Q: An arginine on a strand of the target, autophagy-related protein 8h from Arabidopsis thaliana, sits amid hydrogen bonds from a nanobody's CDR3 loop.

Here is the target: MGIVVKSFKDQFSSDERLKESNNIIAKYPDRIPVIIEKYSNADLPDMEKNKYLVPRDMTVGHFIHMLSKRMQLDPSKALFVFVHNTLPQTASRMDSLYNTFKEEDGFLYMCYSTEKTFG

Here is the starting nanobody: EVQLVESGGGVVQPGGSLRLSCAASGFTISDGSMYWYRQAAGIERELIAYILLRGKIKYVDSVKGRFTISRDNSENTMYLQMNSLRAEDTGLYYCARSIPHIVPFDEYDGAFRHWGQGTLVTVSS

The two are predicted to dock like this:
């Protein structure tokens, strides 16, 4: 039997998450707090950690590259990231996604997958 | 090897001005976000101003309108023009570079920024 990995929202209350995001943004204003989680059972490695500080100026393409490196993916393996079931353009800046899609708890939630489409 | 060297500190009277420099080597200053911090005795370092990769500039409220951050890419140097100095501006001023990588929350601390040695600013009458 596989162990179900609790999502970040399942592990922490809304108040705990908001307090954490406020503290980290005050301390590191040049970055945004991102939760990145695997989409369902995508054929990709689990990441050891799901909470990241991401430079505001980083493009989505560079972010995907950094994730690929942390997962030690074969260069031939496709990696896609989604926010609110949307595939953002790789030239988009992470701070633009943050400002558009951050949740009330102050985090930007994204997931990763092997497929371009969400369904 | 990445190095940051601050200079331009000194003793100045209240209301005076100083211009700090942060000379960078081992990286191109326009390739990342750069910061100014200060530290008064017995207090944690305080972020006071920063410039993002694309040139967007931010200041904390306590220095807004008095301090101006800039950079000269041909000299690979960042500056902090400090005007209308007050006694509470006294401290050791550091420049810093953000490492251009994603960082897990539990690994992010001062080790993921490159720091200079600091330059001392004393505002006294």
């Amino acid at each position: 039997m596989g162990i179900v990995v609790k999502s970040f929202k399942d592990q922490f209350s809304s108040d705990e998450r908001l307090k954490e995001s406020n503290n980290i943004i005050a301390k590191y204003p040049d970055r945004i707090p991102v939760i990145i989680e695997k989409y369902s059972n995508a054929d990709l490695p689990d990441m050891e950690k799901n909470k990241y500080l991401v430079p505001r100026d980083m493009t989505v393409g560079h972010f995907i590259h950094m994730l690929s490196k942390r997962m030690q993916l074969d260069p031939s393996k496709a990696l896609f990231v989604f926010v609110h079931n949307t595939l953002p353009q790789t030239a988009s800046r992470m701070d633009s996604l943050y400002n558009t899609f951050k949740e009330e708890d102050g985090f930007l939630y994204m997931c990763y997958s092997t497929e371009k489409t969400f369904g | 090897e990445v190095q940051l060297v601050e200079s331009g500190g000194g003793v100045v009277q209240p209301g005076g001005s100083l211009r700090l420099s942060c000379a960078a080597s081992g990286f191109t200053i326009s390739d990342g976000s750069m910061y100014w911090y200060r530290q008064a005795a017995g207090i944690e370092r305080e972020l006071i101003a920063y410039i993002l990769l694309r040139g967007k500039i931010k200041y904390v409220d306590s220095v807004k309108g008095r301090f101006t951050i800039s950079r000269d890419n041909s000299e690979n140097t960042m500056y902090l023009q400090m005007n209308s100095l007050r006694a509470e501006d006294t401290g050791l001023y550091y420049c810093a570079r953000s490492i251009p990588h994603i960082v897990p929350f539990d690994e992010y601390d001062g080790a993921f920024r490159h720091w200079g040695q600091g330059t001392l600013v004393t505002v006294s009458s």

How are its variants compared?

A: Each is set against the parent sequence, the best design so far. All structures and changes in binding are computer predictions, with nothing measured at the bench. Numbering runs sequentially along each chain rather than by an antibody scheme, making that target arginine Arg31.

Q: What does R54G+E107D, in CDR2 and CDR3, do?

A: It roughly matches the parent sequence in silico and is not kept. Binder Arg54 gives up its hydrogen bond to the backbone of target Asp57, and binder Glu107 its salt bridge to target Lys49. New framework contacts with target Lys27 may compensate.

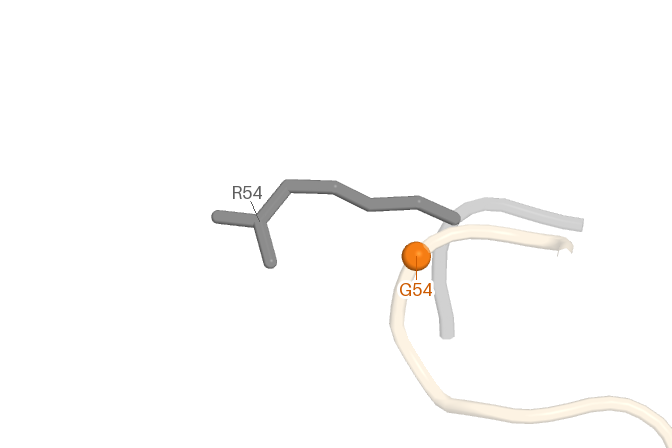
R54G, with the old binder laid onto the new pose, the old side chain gray and the new orange; target residues, blue in close-ups, are too distant to appear. Only one of the repeated predictions is pictured each time, with dashes for its possible hydrogen bonds; the text counts only contacts that most of the models share.

Q: And S33A+Y108A, in CDR1 and CDR3?

A: This variant outperforms the parent sequence and replaces it. Binder Ala108 loses the tyrosine's contacts with target Arg31 and Leu53, but still touches target Tyr28 and adds a backbone hydrogen bond to it. Binder Ala33 settles against target Asp30, while binder Tyr35 engages that loop more fully. Smaller side chains may allow a closer fit, though neither mutation is tested alone.

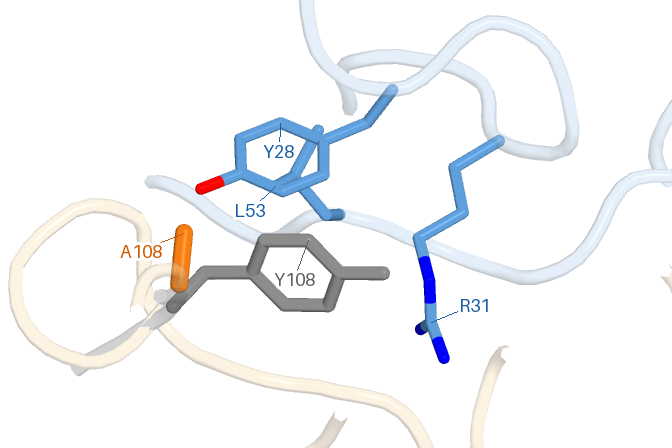
Y108A with target Tyr28, Arg31 and Leu53.

Q: What about V103D+P104E, in the middle of CDR3?

A: It underperforms by a wide margin. In the parent sequence, Val103 pairs its backbone with target Leu53, and Pro104 rests on target Lys49, Tyr52 and Arg70. The variant cannot be placed reliably, so its contacts are unknown. Adjacent acids may disrupt this strand pairing.

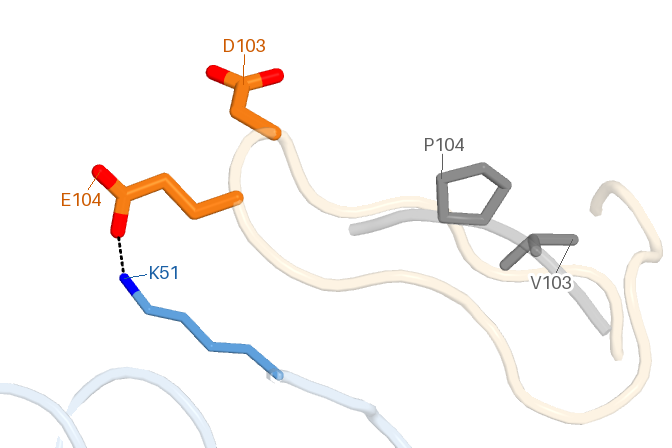
V103D+P104E with target Lys51, the old binder laid onto the new pose.

Q: How does S98W+E107V fare, also in CDR3?

A: It too falls far short in silico. Binder Ser98 normally hydrogen-bonds to target Asp30 and Arg31, and binder Glu107 pairs with target Lys49. No trustworthy arrangement emerges for the variant, so crowding by tryptophan is only a plausible guess.

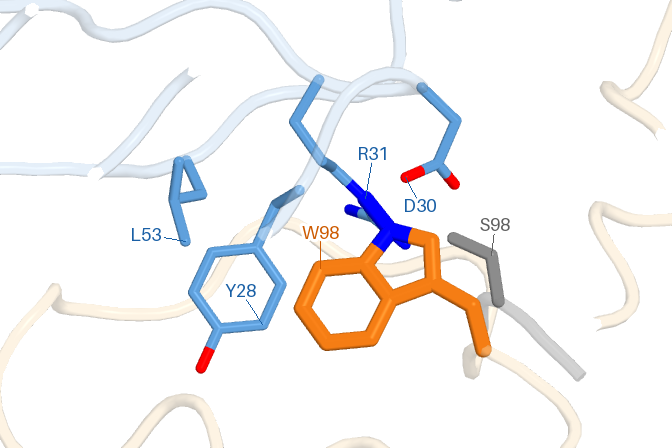
S98W with target Tyr28, Asp30, Arg31 and Leu53.

Q: What happens with F105W+D106Y in the same loop?

A: The variant underperforms. Binder Trp105 occupies the phenylalanine's pocket, among target Ile24, Pro33, Leu53 and Phe107, gaining a hydrogen bond to target Glu20 but losing touch with target Tyr52. Binder Tyr106 cannot replace the aspartate's salt bridge to target Lys49. Either mutation could be responsible.

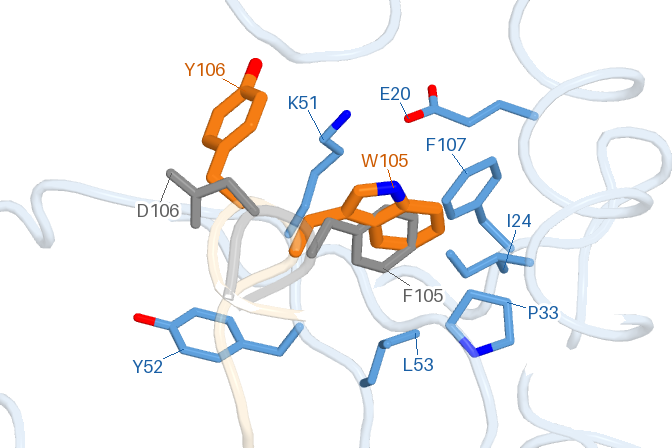
F105W+D106Y with target residues including Glu20, Ile24, Tyr52 and Phe107.

Q: And L53S+I99T, in CDR2 and CDR3?

A: It greatly outperforms in silico and becomes the parent sequence. Binder Ser53 has a backbone hydrogen bond to target Asp57, which the leucine also contacts, and binder Thr99 keeps the isoleucine's backbone bond to target Arg31. Such similar contacts do not explain the gain, though small polar groups may suit these charged neighbours better than hydrophobic ones.

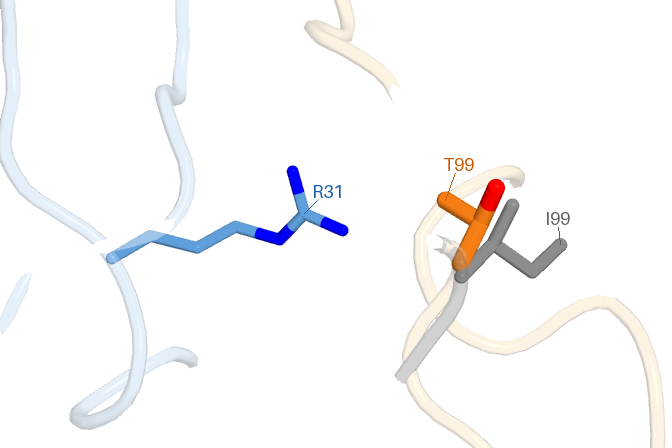
I99T with target Arg31.

Q: What does R54W+P104K do?

A: It underperforms heavily. Binder Trp54 spreads across target Arg56, Asp57, Arg93 and Asp95 without the arginine's backbone hydrogen bond. Binder Lys104 gains a salt bridge to target Glu48, but brings positive charge near target Arg70, where proline simply nestles. Repulsion or lost loop rigidity may contribute.

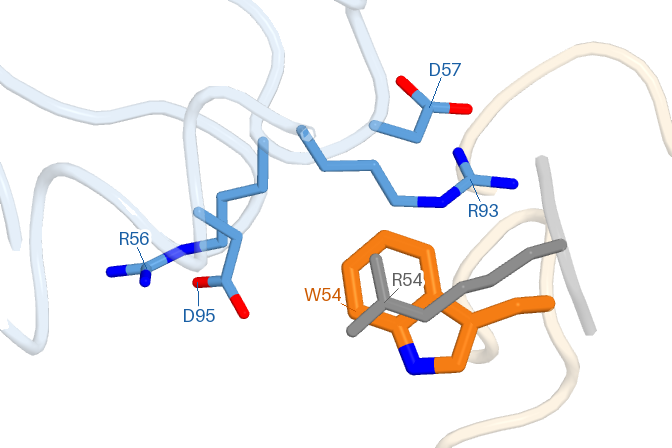
R54W with target Arg56, Asp57, Arg93 and Asp95.

Q: How about R54S+P100G?

A: This pair lands far below the parent sequence. Binder Ser54 only grazes the arginine's partners, target Asp57 and Arg93. Binder position 100 has little target contact as either proline or glycine, so any cost there may come from a floppier CDR3.

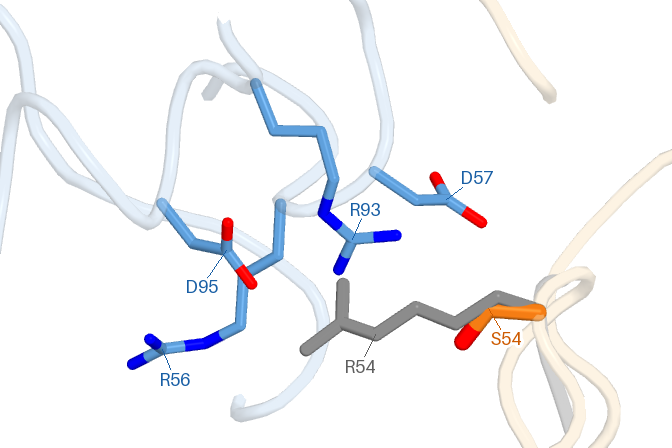
R54S with target Arg56, Asp57, Arg93 and Asp95.

Q: And the same serine in R54S+D106E?

A: It performs on a par with the parent sequence, which stays. Here binder Ser54 hydrogen-bonds to target Asp57, and binder Glu106 touches target Lys49 without the aspartate's salt bridge. Since serine can be tolerated, suspicion for the previous result falls on P100G.

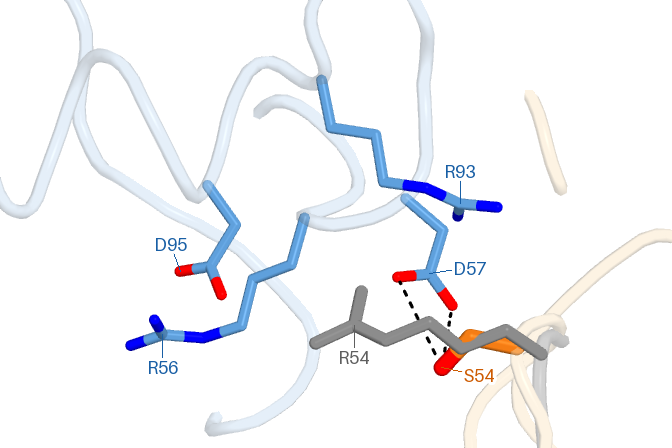
R54S beside target Arg56, Asp57, Arg93 and Asp95.

Q: What comes of R54G+H101E?

A: Performance hardly moves in silico, and the variant is set aside. Binder Gly54 loses the arginine's packing but keeps its backbone bond to target Asp57. Binder Glu101, like histidine, bonds to target Arg31 through its backbone, which may explain why the swap is tolerated.

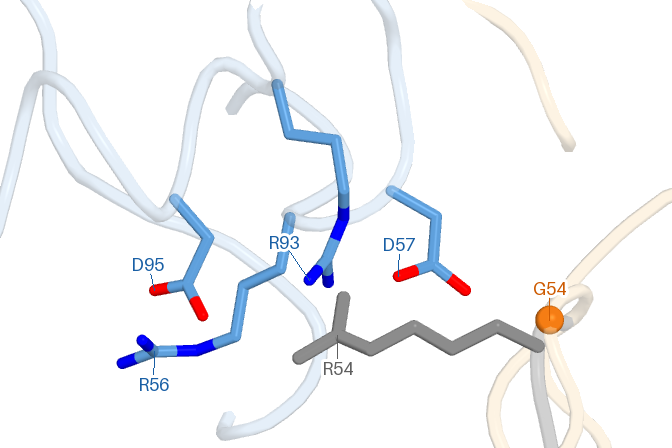
R54G with target Arg56, Asp57, Arg93 and Asp95.

Q: And H101E+D109N, both in CDR3?

A: It slightly outperforms and is carried forward as the parent sequence. Binder Glu101 retains the backbone bond to target Arg31, while binder Asn109, like the aspartate, merely brushes target Tyr28. The contacts leave this small gain unexplained.

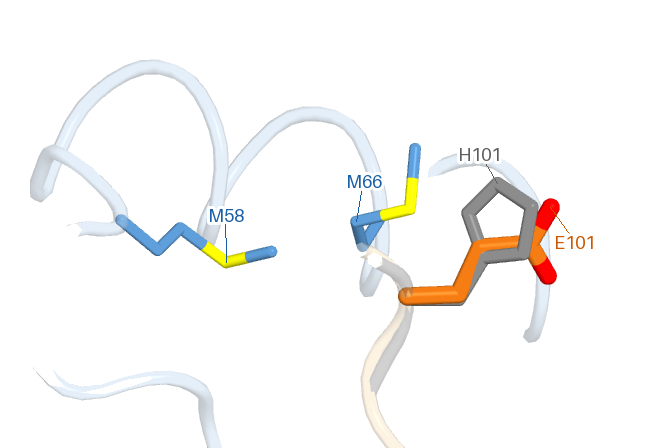
H101E with target Met58 and Met66.

Q: What about S53N+T99Q?

A: The variant underperforms sharply. Both positions keep their backbone bonds, to target Asp57 and Arg31 respectively, but binder Ala33 and Tyr35 lose contacts with the target loop at Pro29 and Asp30. The larger amides may nudge CDR1 out of place.

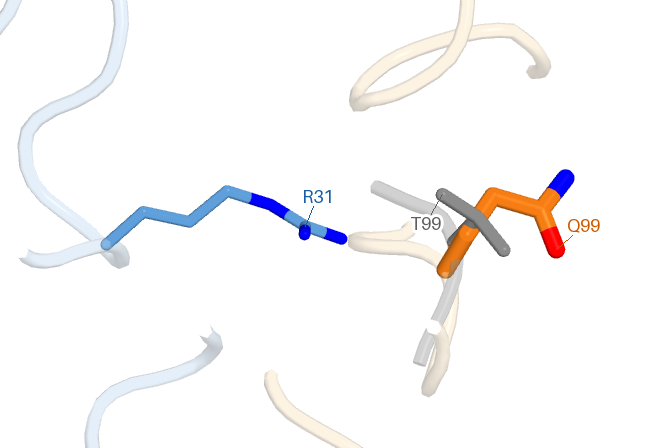
T99Q with target Arg31.

Q: How does S98K+N109F compare?

A: It trails the parent sequence by a long way. Binder Lys98 trades serine's hydrogen bonds to target Asp30 and Arg31 for a salt bridge to that aspartate, and binder Phe109 adds a backbone bond to target Tyr28. Binder Ala33 and Tyr35 again lose contacts, suggesting that bulk at position 98 disturbs the fit.

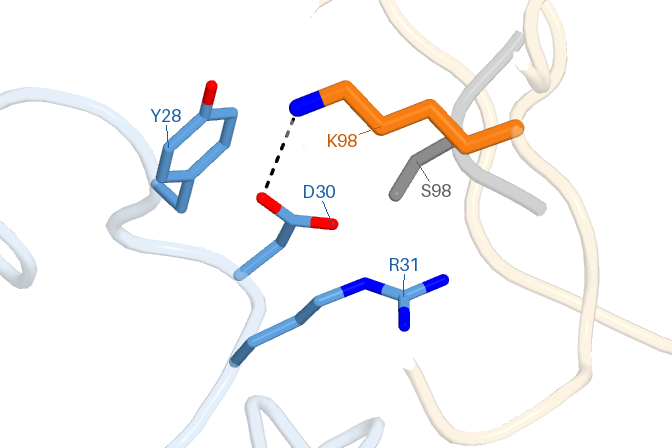
S98K with target Tyr28, Asp30 and Arg31.

Q: And S53K+T99D?

A: It underperforms severely in silico. The backbone bonds to target Asp57 and Arg31 survive, while binder Ala108 loses its bond to target Tyr28. That hardly accounts for so large a drop, but placing charges near oppositely charged target residues yields no salt bridge from either new side chain.

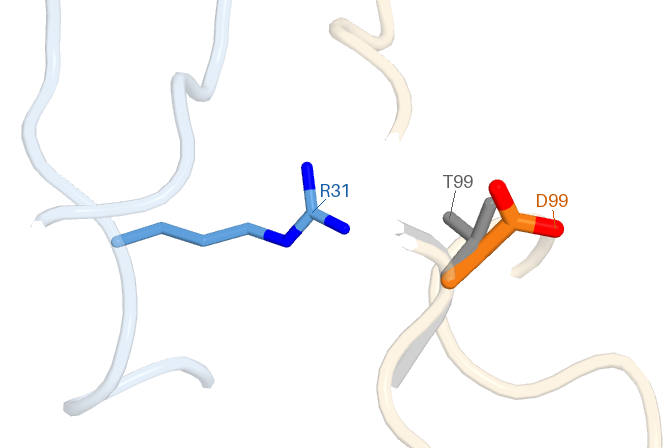
T99D with target Arg31.

Q: What does E107W+A108I do to CDR3?

A: It underperforms the parent sequence. Binder Trp107 forfeits the salt bridge to target Lys49 and finds no stable partner, while binder Ile108 adds packing against target Ile24 and Leu53. The earlier E107D variant loses that bridge without a net cost, so added bulk may be the problem.

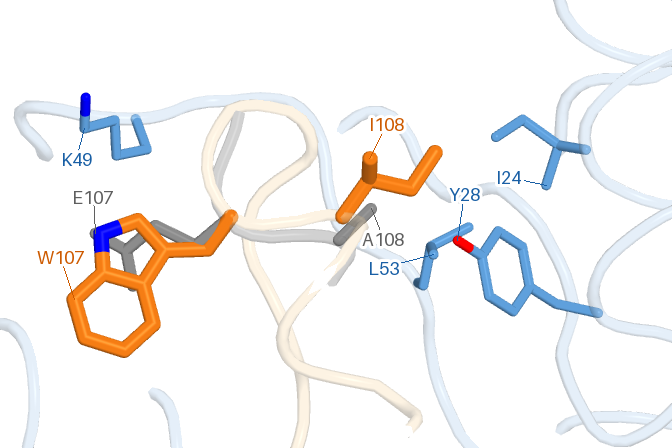
E107W+A108I with target Ile24, Tyr28, Lys49 and Leu53.

Q: What about the glycines of R54G+A111G?

A: This variant underperforms in silico. Binder Gly54 keeps its backbone bond to target Asp57, but in CDR3, Gly111 loses the alanine's contact with target Tyr28, and binder Phe112 lets go of that ring too. R54G is tolerated in other pairs, making A111G the likelier cause.

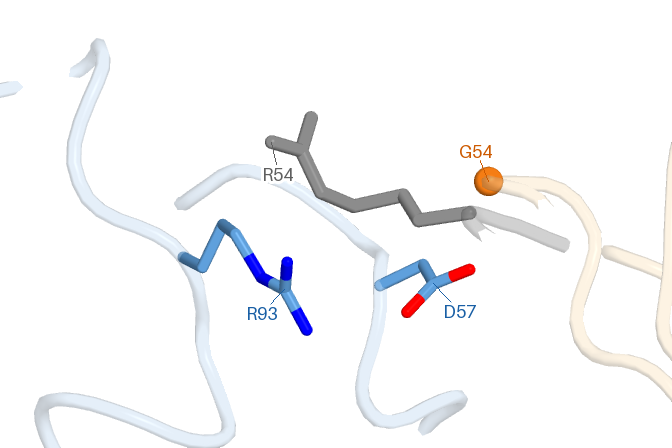
R54G with target Asp57 and Arg93.

Q: How does F105Q+N109V do?

A: It comes out about level, leaving the parent sequence unchanged. Binder Gln105 loses the ring's contacts with target Pro33, Tyr52 and Phe107, but keeps the backbone pairing with target Lys51. Its new hydrogen bonds to target Glu20 and Lys51 may make up the difference. Binder Val109 remains peripheral.

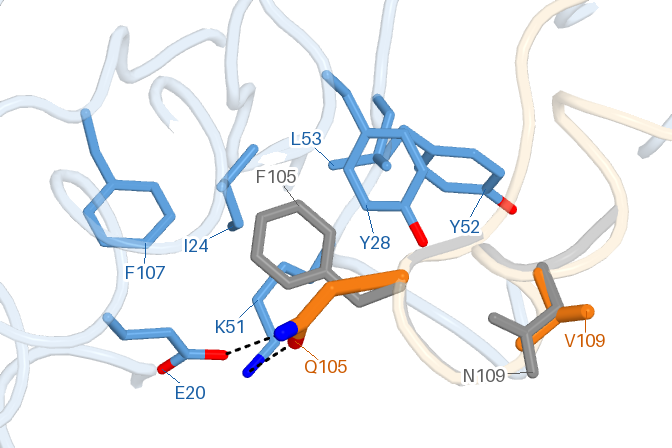
F105Q+N109V with target residues including Glu20, Ile24, Tyr28 and Lys51.

Q: And R54E+F105I?

A: The pair underperforms. Binder Glu54 turns the like-charge encounter with target Arg93 into a salt bridge, but now faces the negative target Asp57. Binder Ile105 loses contact with target Glu20, Pro33 and Phe107 and cannot form glutamine's side-chain hydrogen bonds. Both mutations may contribute.

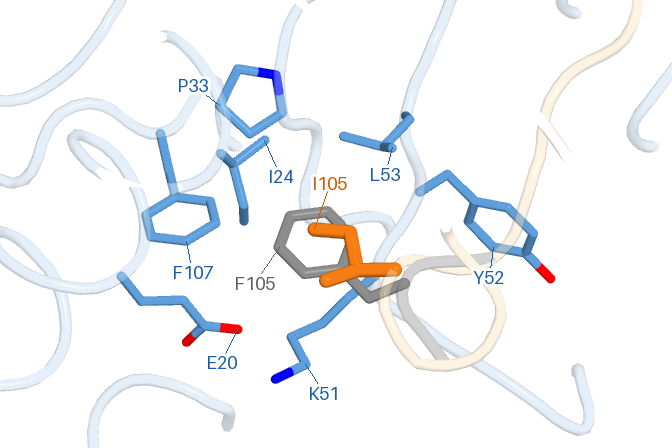
F105I with target residues including Glu20, Ile24, Pro33 and Phe107.

Q: Which design ranks highest overall?

A: The one carrying S33A+L53S+I99T+H101E+Y108A+D109N, which far outperforms the starting nanobody in silico.

Its sequence is: EVQLVESGGGVVQPGGSLRLSCAASGFTISDGAMYWYRQAAGIERELIAYILSRGKIKYVDSVKGRFTISRDNSENTMYLQMNSLRAEDTGLYYCARSTPEIVPFDEANGAFRHWGQGTLVTVSS

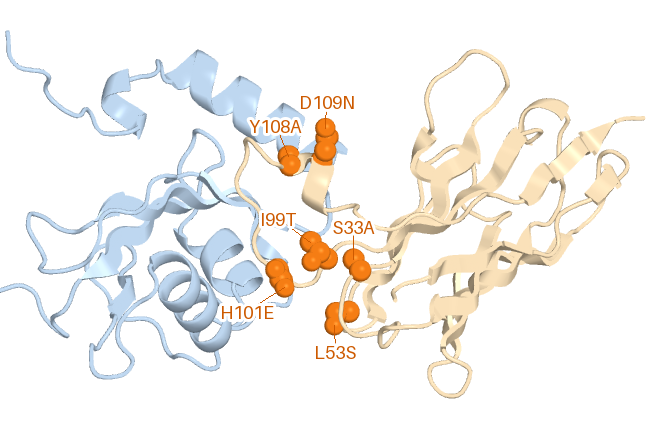
The whole final complex, with the target pale blue, the binder pale orange and side chains that differ from the start as orange spheres.

Q: What does this target want from a binder?

A: The predictions favor a CDR3 that lies along the target's strand, with binder Val103 and Phe105 pairing their backbones with target Leu53 and Lys51. Binder Ile102, never varied here, fills a hydrophobic pocket lined by target Tyr52, Val54, Phe63 and Met66. In the neighbouring pocket, variants with phenylalanine or glutamine at binder position 105 rank above those with tryptophan or isoleucine. Acids at binder positions 106 and 107 meet target Lys49, though either salt bridge seems dispensable.

Around target Tyr28 through Arg31, the favored binder residues are small: Ala33, Ser98, Thr99, Ala108 and Ala111, with binder Tyr35 hydrogen-bonding to target Asp30. Binder Ser53 suits the region of target Asp57, while binder position 54 can do without its arginine.

Because the mutations come in pairs, these preferences are inferences. The predictions argue against larger or charged residues at binder positions 53, 98 and 99, bulk at 108, glycine at 111, charges at 103 and 104, and loss of the prolines at 100 and 104.